# Editing a nanobody against a DUF6984 domain-containing protein

Target, a DUF6984 domain-containing protein from unclassified Bacteroidota: MRKLYQKEKLLINCILEGKSHEYDIENLYVSEMNDGGMGSLYFIMEDKDEHYRKMGRMIVEKQFLDTDNVPILVSLNVDEDGYLFELDIWRADFGIILEYPTC

Starting nanobody, numbered sequentially along the chain: QVKLEESGGGLVQAGGSLRLSCAASGRTEGIFAMGWFRQTPGKERELVAAISVRTGLQHYADSVKGRFTISRDNAKSTVYLQMNSLKPEDTAVYYCAARRFSRHEDYWGPGTQVTVSS

Computed backbone of the complex, before any changes:
């Protein structure tokens, strides 16, 4: 469990396009997913058991290109109560991200 | 838990065509990407084609561009690989893969053999 790195905050702010004030991202805790080096994150709520939190919906998705022009899709999901749940990063060949996405 | 099942493999002569199918079952509501990989003995799995379930974005390995087409059925959790102009080099076990939201790595099917004779 850790706070967001600066590069992660920048990515989340970018894909939210100025709506990040609706989510308190500076104080969020995350855990890294074992996703094969793509950098996906799970958002942790201190007052809730992780087994009770379920995916609600994807609120934004944005496409990027890696340095070798392979597409990267970045999605931000909320749980059933509307709180941030997951940041999912997928490189289209299922391979390791070469350069973390930035705007 | 997601279960993937491939079908449509078999023996075909060079220049022929095959259509592979991959049906996903179980907790499929969070799948956002699916793809096809292939493997020959002694080599690592290599990407063949991938598709975003949500956007339809397609990506192909250079070795199959123009010959293979990935597609999906919007009404089912199923993706297809249309393989045209097959070559002996395309002989491999073909695996379906899926990526799901919610704390999971990739899911893989058991594979289907494709054999292209000269």
């Amino acid at each position: 469990m850790r706070k967001l790195y600066q590069k992660e905050k920048l990515l989340i702010n970018c894909i939210l396009e100025g709506k990040s004030h609706e989510y308190d991202i500076e104080n969020l805790y995350v855990s890294e997913m074992n996703d094969g080096g793509m950098g996906s994150l799970y958002f942790i709520m201190e007052d809730k058991d992780e087994h009770y939190r379920k995916m609600g919906r994807m609120i934004v998705e944005k496409q990027f290109l890696d340095t070798d022009n392979v597409p990267i899709l970045v999605s931000l999901n909320v749980d059933e109560d509307g709180y941030l749940f997951e940041l999912d990063i997928w490189r289209a060949d299922f391979g390791i991200i070469l350069e973390y996405p930035t705007c | 838990q997601v279960k993937l099942e491939e079908s449509g493999g078999g023996l075909v002569q060079a220049g022929g065509s095959l259509r592979l199918s991959c049906a996903a079952s179980g907790r499929t509501e969070g799948i956002f990407a699916m793809g096809w990989f292939r493997q020959t003995p002694g080599k690592e799995r290599e990407l063949v084609a991938a598709i975003s379930v949500r956007t339809g974005l397609q990506h192909y390995a250079d070795s199959v561009k123009g010959r293979f087409t990935i597609s999906r059925d919007n009404a089912k959790s199923t993706v297809y690989l249309q393989m045209n102009s097959l070559k002996p080099e395309d002989t491999a076990v073909y695996y379906c893969a899926a990526r799901r939201f919610s704390r999971h790595e990739d899911y893989w099917g058991p594979g289907t053999q494709v054999t292209v004779s000269s």

All structures here are computed, so read every effect on binding as a prediction rather than a measurement.

## Arg54→Ser

Problem: The binder's Arg54, in CDR2, rests against target Met58. What does a small, polar serine do here?

Solution: Predicted affinity rises, and this mutant becomes the incumbent, the design that later edits build on. Ser54 hydrogen-bonds to target Glu61, while binder Phe101 picks up Met58. The shorter side chain probably makes room for that ring.

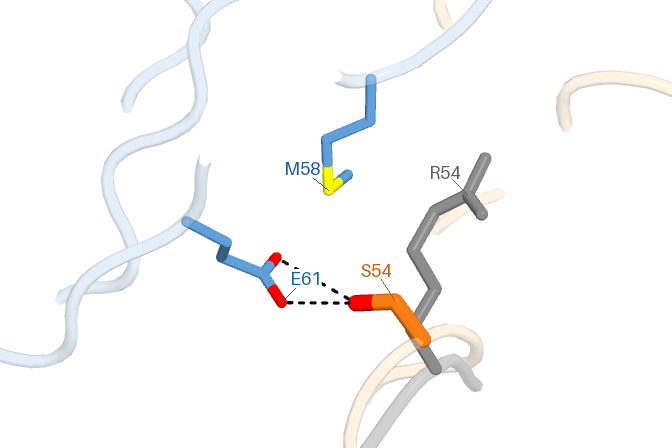
Arg54→Ser, with the old side chain gray, the new one orange, and target Met58 and Glu61 blue. Dashes in these pictures mark polar contacts in a single prediction; some don't hold up in repeat predictions, and the text doesn't count them.

## Phe101→Tyr/Arg103→Gly

Problem: In CDR3, Phe101 contacts target Met55, Met58 and Asp88. Binder Arg103 meets target Tyr42, Glu50 (a salt bridge) and Glu86 (a backbone hydrogen bond). How do tyrosine and glycine compare?

Solution: Predicted affinity falls. Tyr101 keeps only Met55 and Gly103 makes little contact, although binder Ser102 gains hydrogen bonds. Either edit could be responsible.

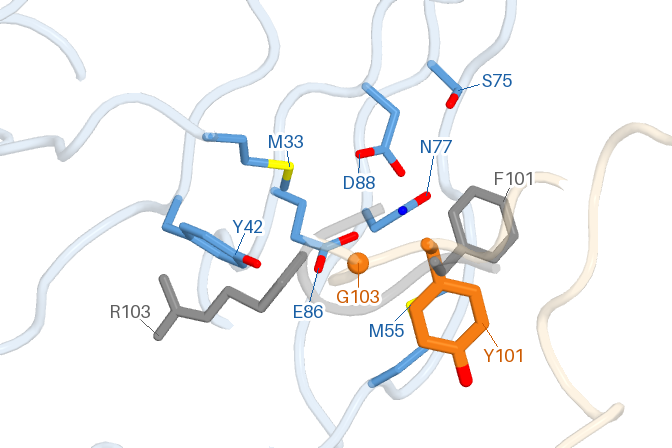
Phe101→Tyr/Arg103→Gly with target residues including Tyr42, Met55 and Glu86.

## Arg99→Lys/Asp106→Thr

Problem: CDR3's Arg99 hydrogen-bonds to the backbone of target Asp35 and touches Met38 and Phe94. Binder Asp106 has no stable partner. What follows from changing both?

Solution: Predicted affinity increases, and both edits are carried forward. Lys99 retains only Phe94, which Thr106 now also contacts. Better cover for that ring may help, but neither edit is tested alone.

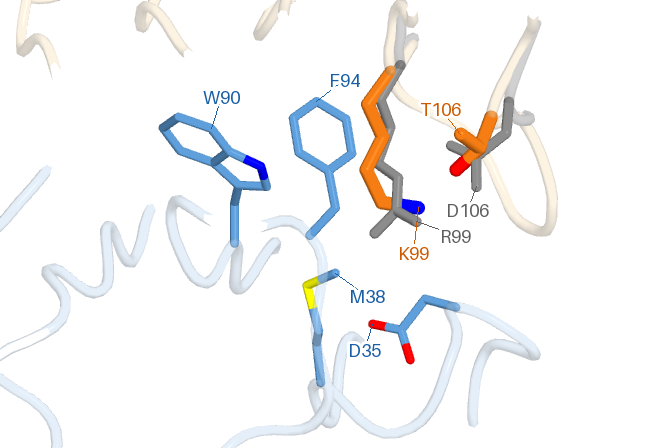
Arg99→Lys/Asp106→Thr beside target Asp35, Met38, Trp90 and Phe94.

## Ala50→Ile/His59→Val

Problem: In CDR2, Ala50 lies against target Trp90, and His59 spans target Val70, Pro71, Ala92 and Asp93. How do branched hydrophobic side chains fare?

Solution: Predicted affinity falls sharply. Ile50 reaches Trp90 and target Phe94, but Val59 keeps only Pro71, and the hydrogen bond to target Glu61 passes from binder Ser54 to Ser52. Added bulk at 50, lost reach at 59, or both may shift the binder.

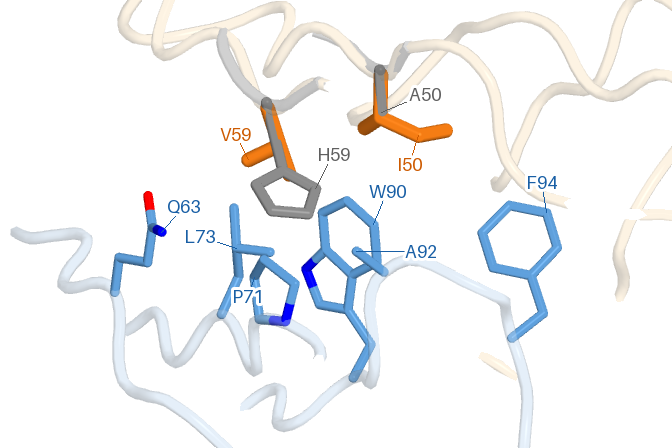
Ala50→Ile/His59→Val near target Pro71, Trp90, Ala92 and Phe94, with the old binder overlaid on the new pose.

## Ser52→Asn

Problem: Ser52 of CDR2 also sits against target Trp90. What happens with a larger polar residue?

Solution: There is a large decrease in predicted affinity. Asn52 keeps Trp90 and adds target Leu73, while binder Phe101 trades target Met58 for Glu86. Crowding is plausible, though these contacts hardly explain so large a drop.

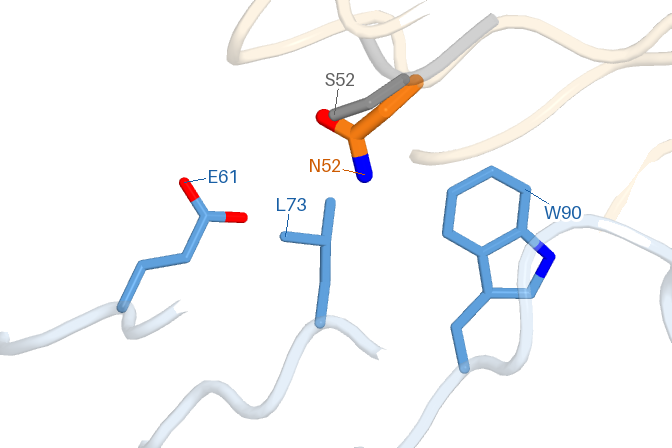
Ser52→Asn among target Glu61, Leu73 and Trp90.

## Ala33→Gly/Ile51→Val

Problem: Ala33 in CDR1 contacts target Trp90, which Ile51 in CDR2 only grazes. What does trimming a carbon from each do?

Solution: Predicted affinity decreases. Gly33 merely brushes target Trp90 and Phe94, and Val51 stays peripheral. Losing alanine's methyl may loosen the fit, but the valine could contribute too.

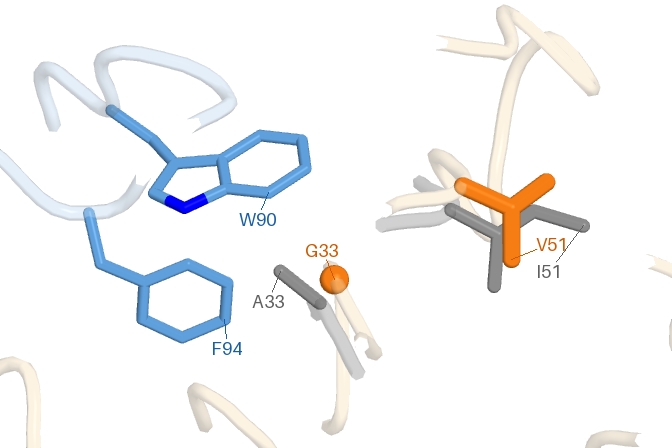
Ala33→Gly/Ile51→Val with target Trp90 and Phe94.

## Phe32→Asn/Arg103→Ser

Problem: CDR1's Phe32 leans on target Trp90, while binder Arg103 engages target Tyr42 and Glu50. What if both become small and polar?

Solution: Predicted affinity falls. Asn32 hydrogen-bonds to target Asp88, and binder Lys99 gains a salt bridge to Asp88 and contact with Trp90. Ser103 loses the arginine's partners. The gains apparently fail to offset the combined losses.

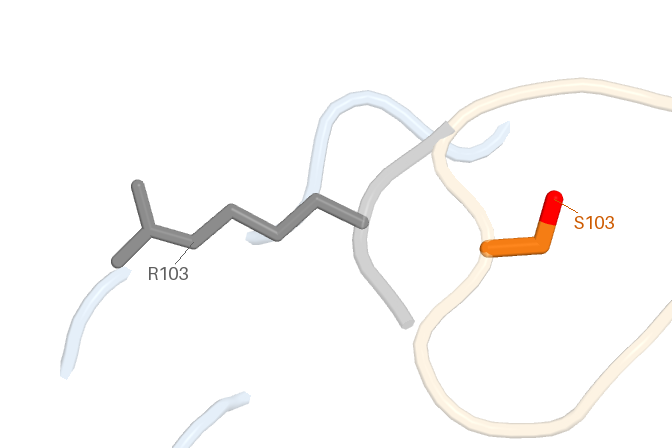
Arg103→Ser, with the old binder overlaid on the new pose and no target residue near enough to draw.

## Ser54→Arg

Problem: Binder Ser54 hydrogen-bonds to target Glu61. How does arginine do when restored to the present incumbent?

Solution: Predicted affinity decreases. Arg54 returns to target Met58, the Glu61 bond disappears, and binder Phe101 loses Met58. This supports the idea that arginine competes with the ring for that methionine.

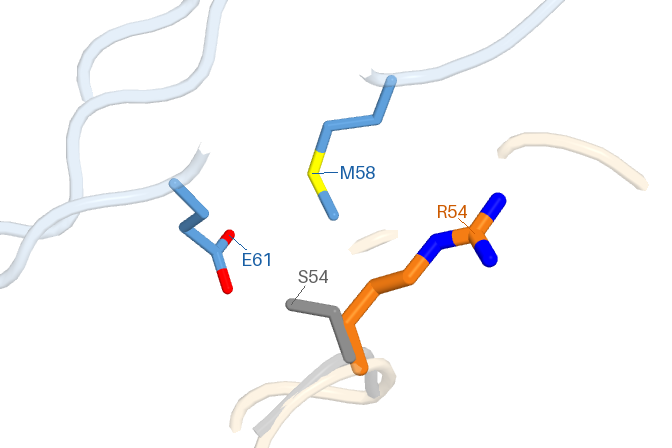
Ser54→Arg beside target Met58 and Glu61.

## Ser54→Tyr/Arg103→Met

Problem: Binder Ser54 bonds to target Glu61, and binder Arg103 meets target Tyr42 and Glu50. What do more hydrophobic replacements bring?

Solution: The result is a fall in predicted affinity. Tyr54 contacts target Met58 instead of Glu61, and Met103 finds no lasting partner. Lost polar interactions at either site may account for it.

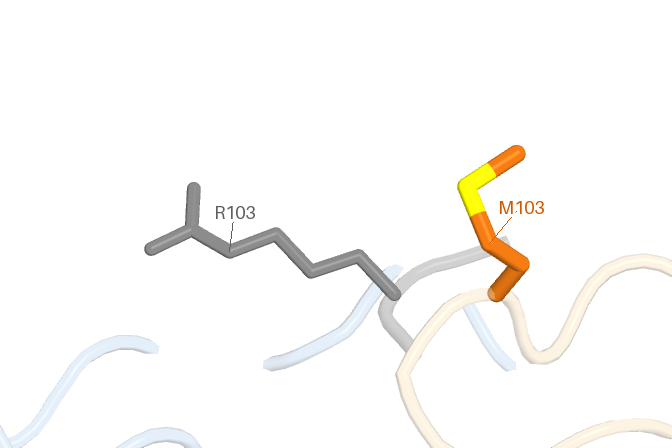
Arg103→Met, with the old binder superimposed on the new pose and no target residue within drawing range.

## Met34→Ile/Thr106→Asp

Problem: Met34 in CDR1 only skims target Phe94, whereas Thr106 in CDR3 rests on it. What is the effect of editing both?

Solution: Predicted affinity holds roughly steady, and the incumbent stays. Ile34 remains marginal and Asp106 loses the contact. Threonine's touch therefore seems dispensable, unless isoleucine compensates.

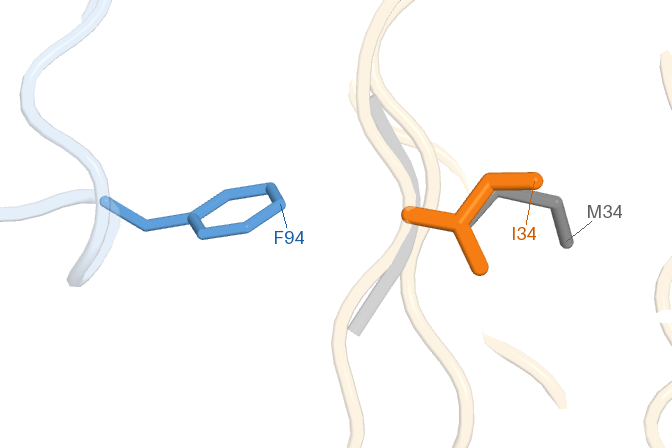
Met34→Ile near target Phe94.

## Gly35→Pro

Problem: The binder's Gly35, at the end of CDR1, has only faint contact with target Phe94. What does proline change?

Solution: Predicted affinity falls steeply. Pro35 does contact Phe94, while binder Arg103 loses its salt bridge to target Glu50. Proline restricts the backbone and lacks an amide hydrogen, so it may distort the binder's strand.

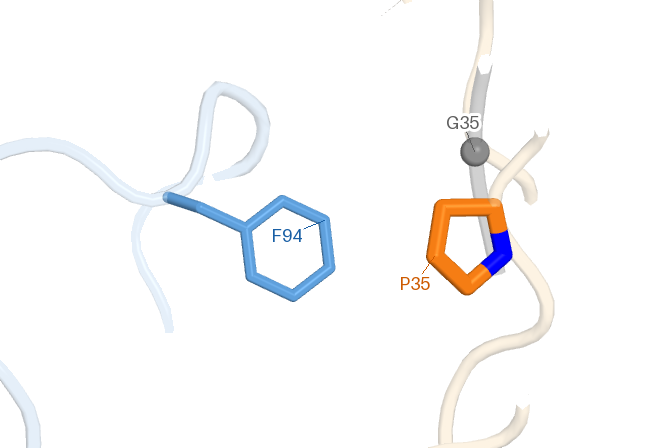
Gly35→Pro next to target Phe94.

## Ala50→Leu

Problem: Binder Ala50 presents just a methyl group to target Trp90. How does leucine compare?

Solution: Predicted affinity decreases greatly. Leu50 touches Trp90 and target Ala92, but binder His59, Lys99 and Phe101 lose target Ala92, Phe94 and Asp88, respectively. Bulk here probably displaces the surrounding interface, which also fits the Ile50 mutant.

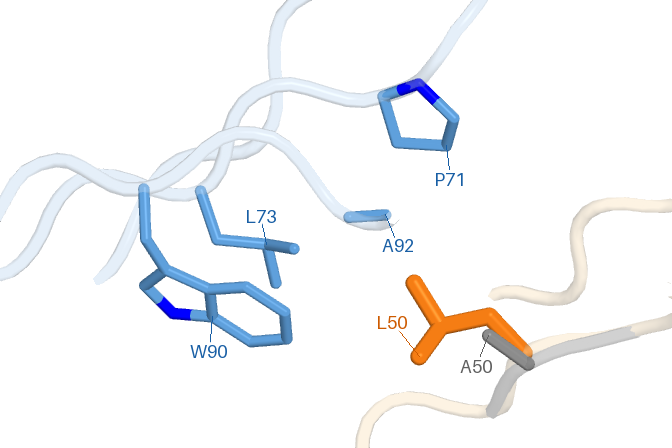
Ala50→Leu with target Pro71, Leu73, Trp90 and Ala92, the old binder overlaid on the new pose.

## Lys99→Glu

Problem: Lys99 in CDR3 lies along target Phe94. Does reversing its charge matter?

Solution: Predicted affinity falls. Glu99 still contacts Phe94, though binder Arg103 loses its salt bridge. Repulsion from nearby target Asp35 and Asp88 is a likely cause.

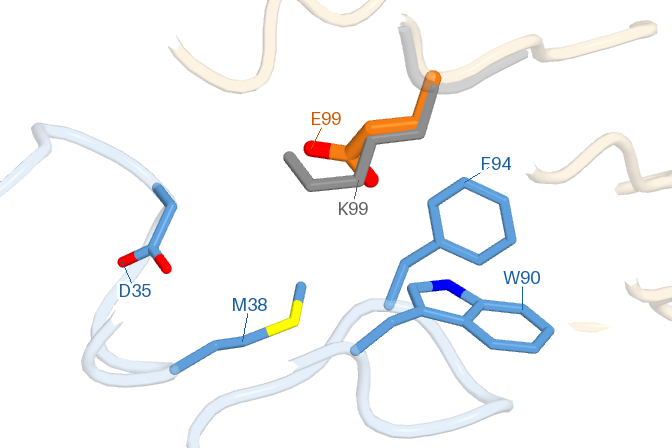
Lys99→Glu among target Asp35, Met38, Trp90 and Phe94.

## Phe101→Asn

Problem: Binder Phe101 now touches target Met55, Met58, Asn77 and Asp88. How does an amide fare on this mixed surface?

Solution: Predicted affinity decreases. Asn101 makes only glancing contact with target Met55, Glu86 and Asp88. It is probably too short and polar to cover the methionines.

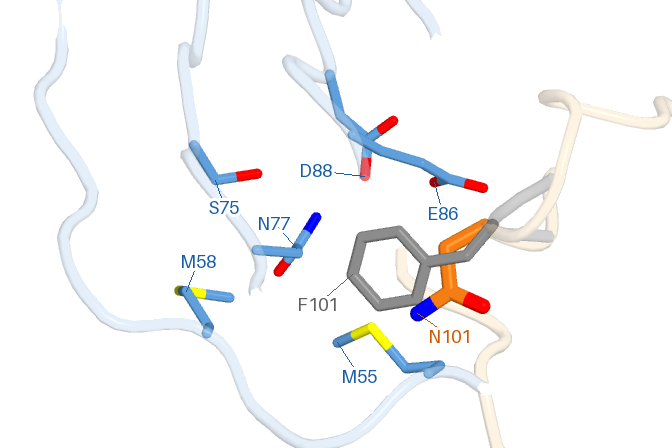
Phe101→Asn with target residues including Met55, Met58, Asn77 and Asp88.

## Phe32→Ser

Problem: Binder Phe32 sets its ring against target Trp90. What happens when serine takes its place?

Solution: Predicted affinity is essentially unchanged, so the incumbent keeps Phe32. Ser32 has no consistent contact, but binder Lys99 gains Trp90 and a salt bridge to target Asp88, perhaps making up for the ring.

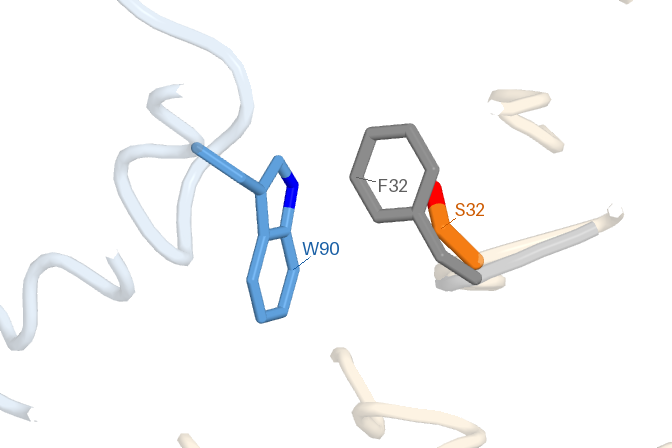
Phe32→Ser beside target Trp90.

## Phe101→Tyr/Arg103→Ser

Problem: Binder Phe101 covers target Met55, Met58, Asn77 and Asp88, and binder Arg103 reaches target Tyr42 and Glu50. What comes of pairing tyrosine with serine?

Solution: Predicted affinity stays about level, and neither edit is kept. Tyr101 gives up only Met58, while Ser103 just grazes target Asn34. The arginine's contacts appear optional. Tyrosine retains more partners than it does alongside Gly103, which may explain the milder result.

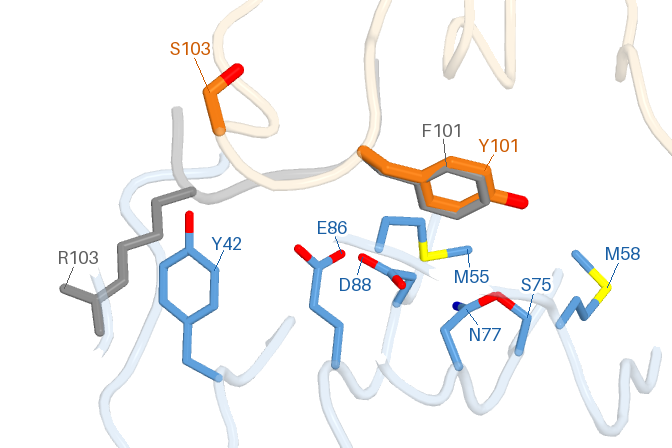
Phe101→Tyr/Arg103→Ser with target residues including Tyr42, Met55, Met58 and Asp88.

## Phe32→Tyr/Met34→Ser

Problem: In CDR1, Phe32 contacts target Trp90 and Met34 brushes target Phe94. What do hydroxyl-bearing replacements do?

Solution: Predicted affinity falls. Both positions keep their contacts, but binder Phe101 loses target Asn77 and binder Arg103 loses its salt bridge. Met34 usually points into a nanobody's core, so serine might undermine the loop, although tyrosine cannot be ruled out.

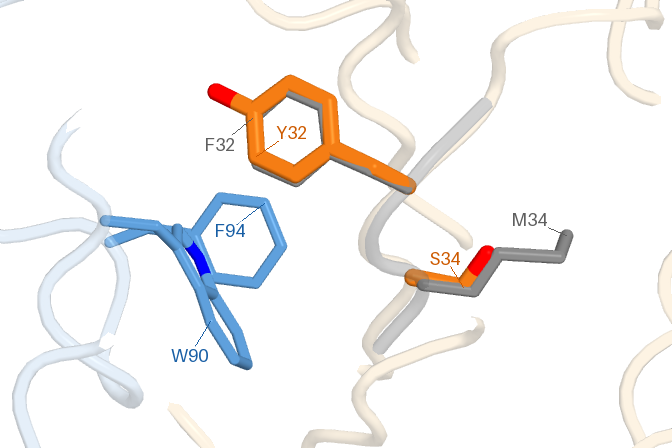
Phe32→Tyr/Met34→Ser near target Trp90 and Phe94.

## His104→Gly

Problem: His104 in CDR3 makes only slight contact with target Asn34. What follows from removing its side chain?

Solution: Predicted affinity rises, making this mutant the incumbent. Gly104 lightly skims target Met33, Asn34 and Asp35, and binder Arg103 loses its salt bridge to target Glu50. These contacts do not explain the gain; glycine may let the loop settle more comfortably.

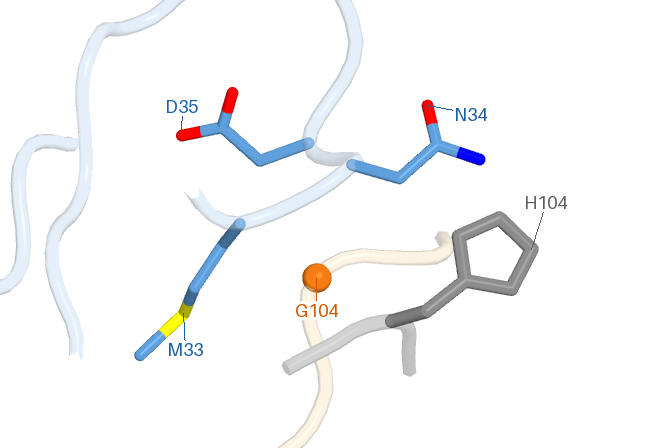
His104→Gly alongside target Met33, Asn34 and Asp35.

## Phe101→Tyr

Problem: Binder Phe101 still meets target Met55, Met58, Asn77 and Asp88. What does adding a hydroxyl do on its own?

Solution: Predicted affinity decreases. Tyr101 loses Met58, and binder Ser102 loses a hydrogen bond to target Glu86, although binder Arg103 regains its salt bridge. The hydroxyl probably nudges the ring off Met58. The level result alongside Ser103 suggests that the cost depends on the rest of the loop.

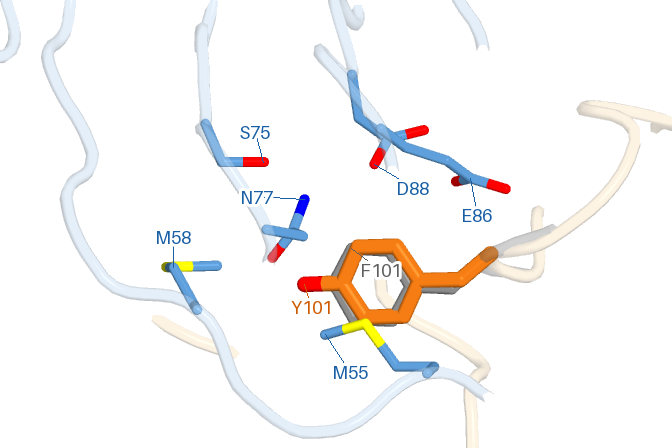
Phe101→Tyr with target residues including Met55, Met58, Glu86 and Asp88.

## The resulting design

The best design carries Arg54→Ser/Arg99→Lys/His104→Gly/Asp106→Thr. Its predicted affinity is far above that of the starting nanobody, and its interface is modelled with confidence.

Final sequence: QVKLEESGGGLVQAGGSLRLSCAASGRTEGIFAMGWFRQTPGKERELVAAISVSTGLQHYADSVKGRFTISRDNAKSTVYLQMNSLKPEDTAVYYCAAKRFSRGETYWGPGTQVTVSS

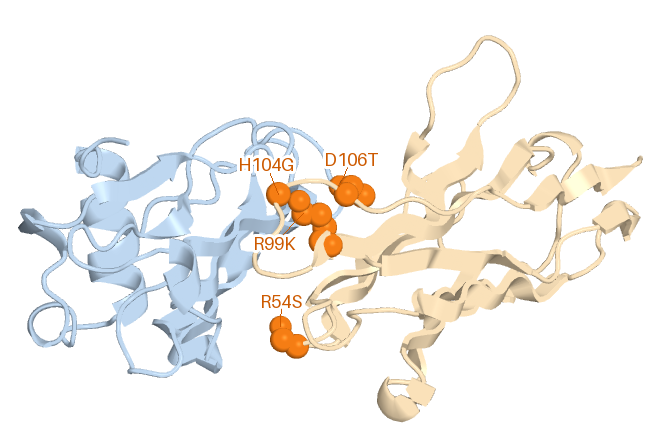
The final complex, with the target pale blue, the binder pale orange, and side chains that differ from the start as orange spheres.

## What this target wants from a binder

The predictions favor a close fit around target Trp90 and Phe94. Binder Phe32, Ala33 and Ala50 meet Trp90, while binder Phe37, Ala97, Lys99 and Thr106 surround Phe94. Keep the binder's Ala50, Ser52 and Gly35 small: the steepest falls in predicted affinity come with extra bulk or proline there, even when the new residue adds contacts. Binder Ala33 and His59, the latter covering target Val70, Pro71 and Ala92, also look worth keeping, though the evidence comes from paired edits.

Elsewhere on the binder, the predictions favor a small hydrogen-bond donor at 54 for target Glu61, and phenylalanine at 101 for target Met55 and Met58, with neighboring Ser102 bonding to target Glu86. They also favor lysine over glutamate at 99 and glycine over histidine at 104. Avoid large residues at 54, negative charge at 99 and added polarity at 101. The binder's Phe32 ring and Arg103 salt bridge appear dispensable.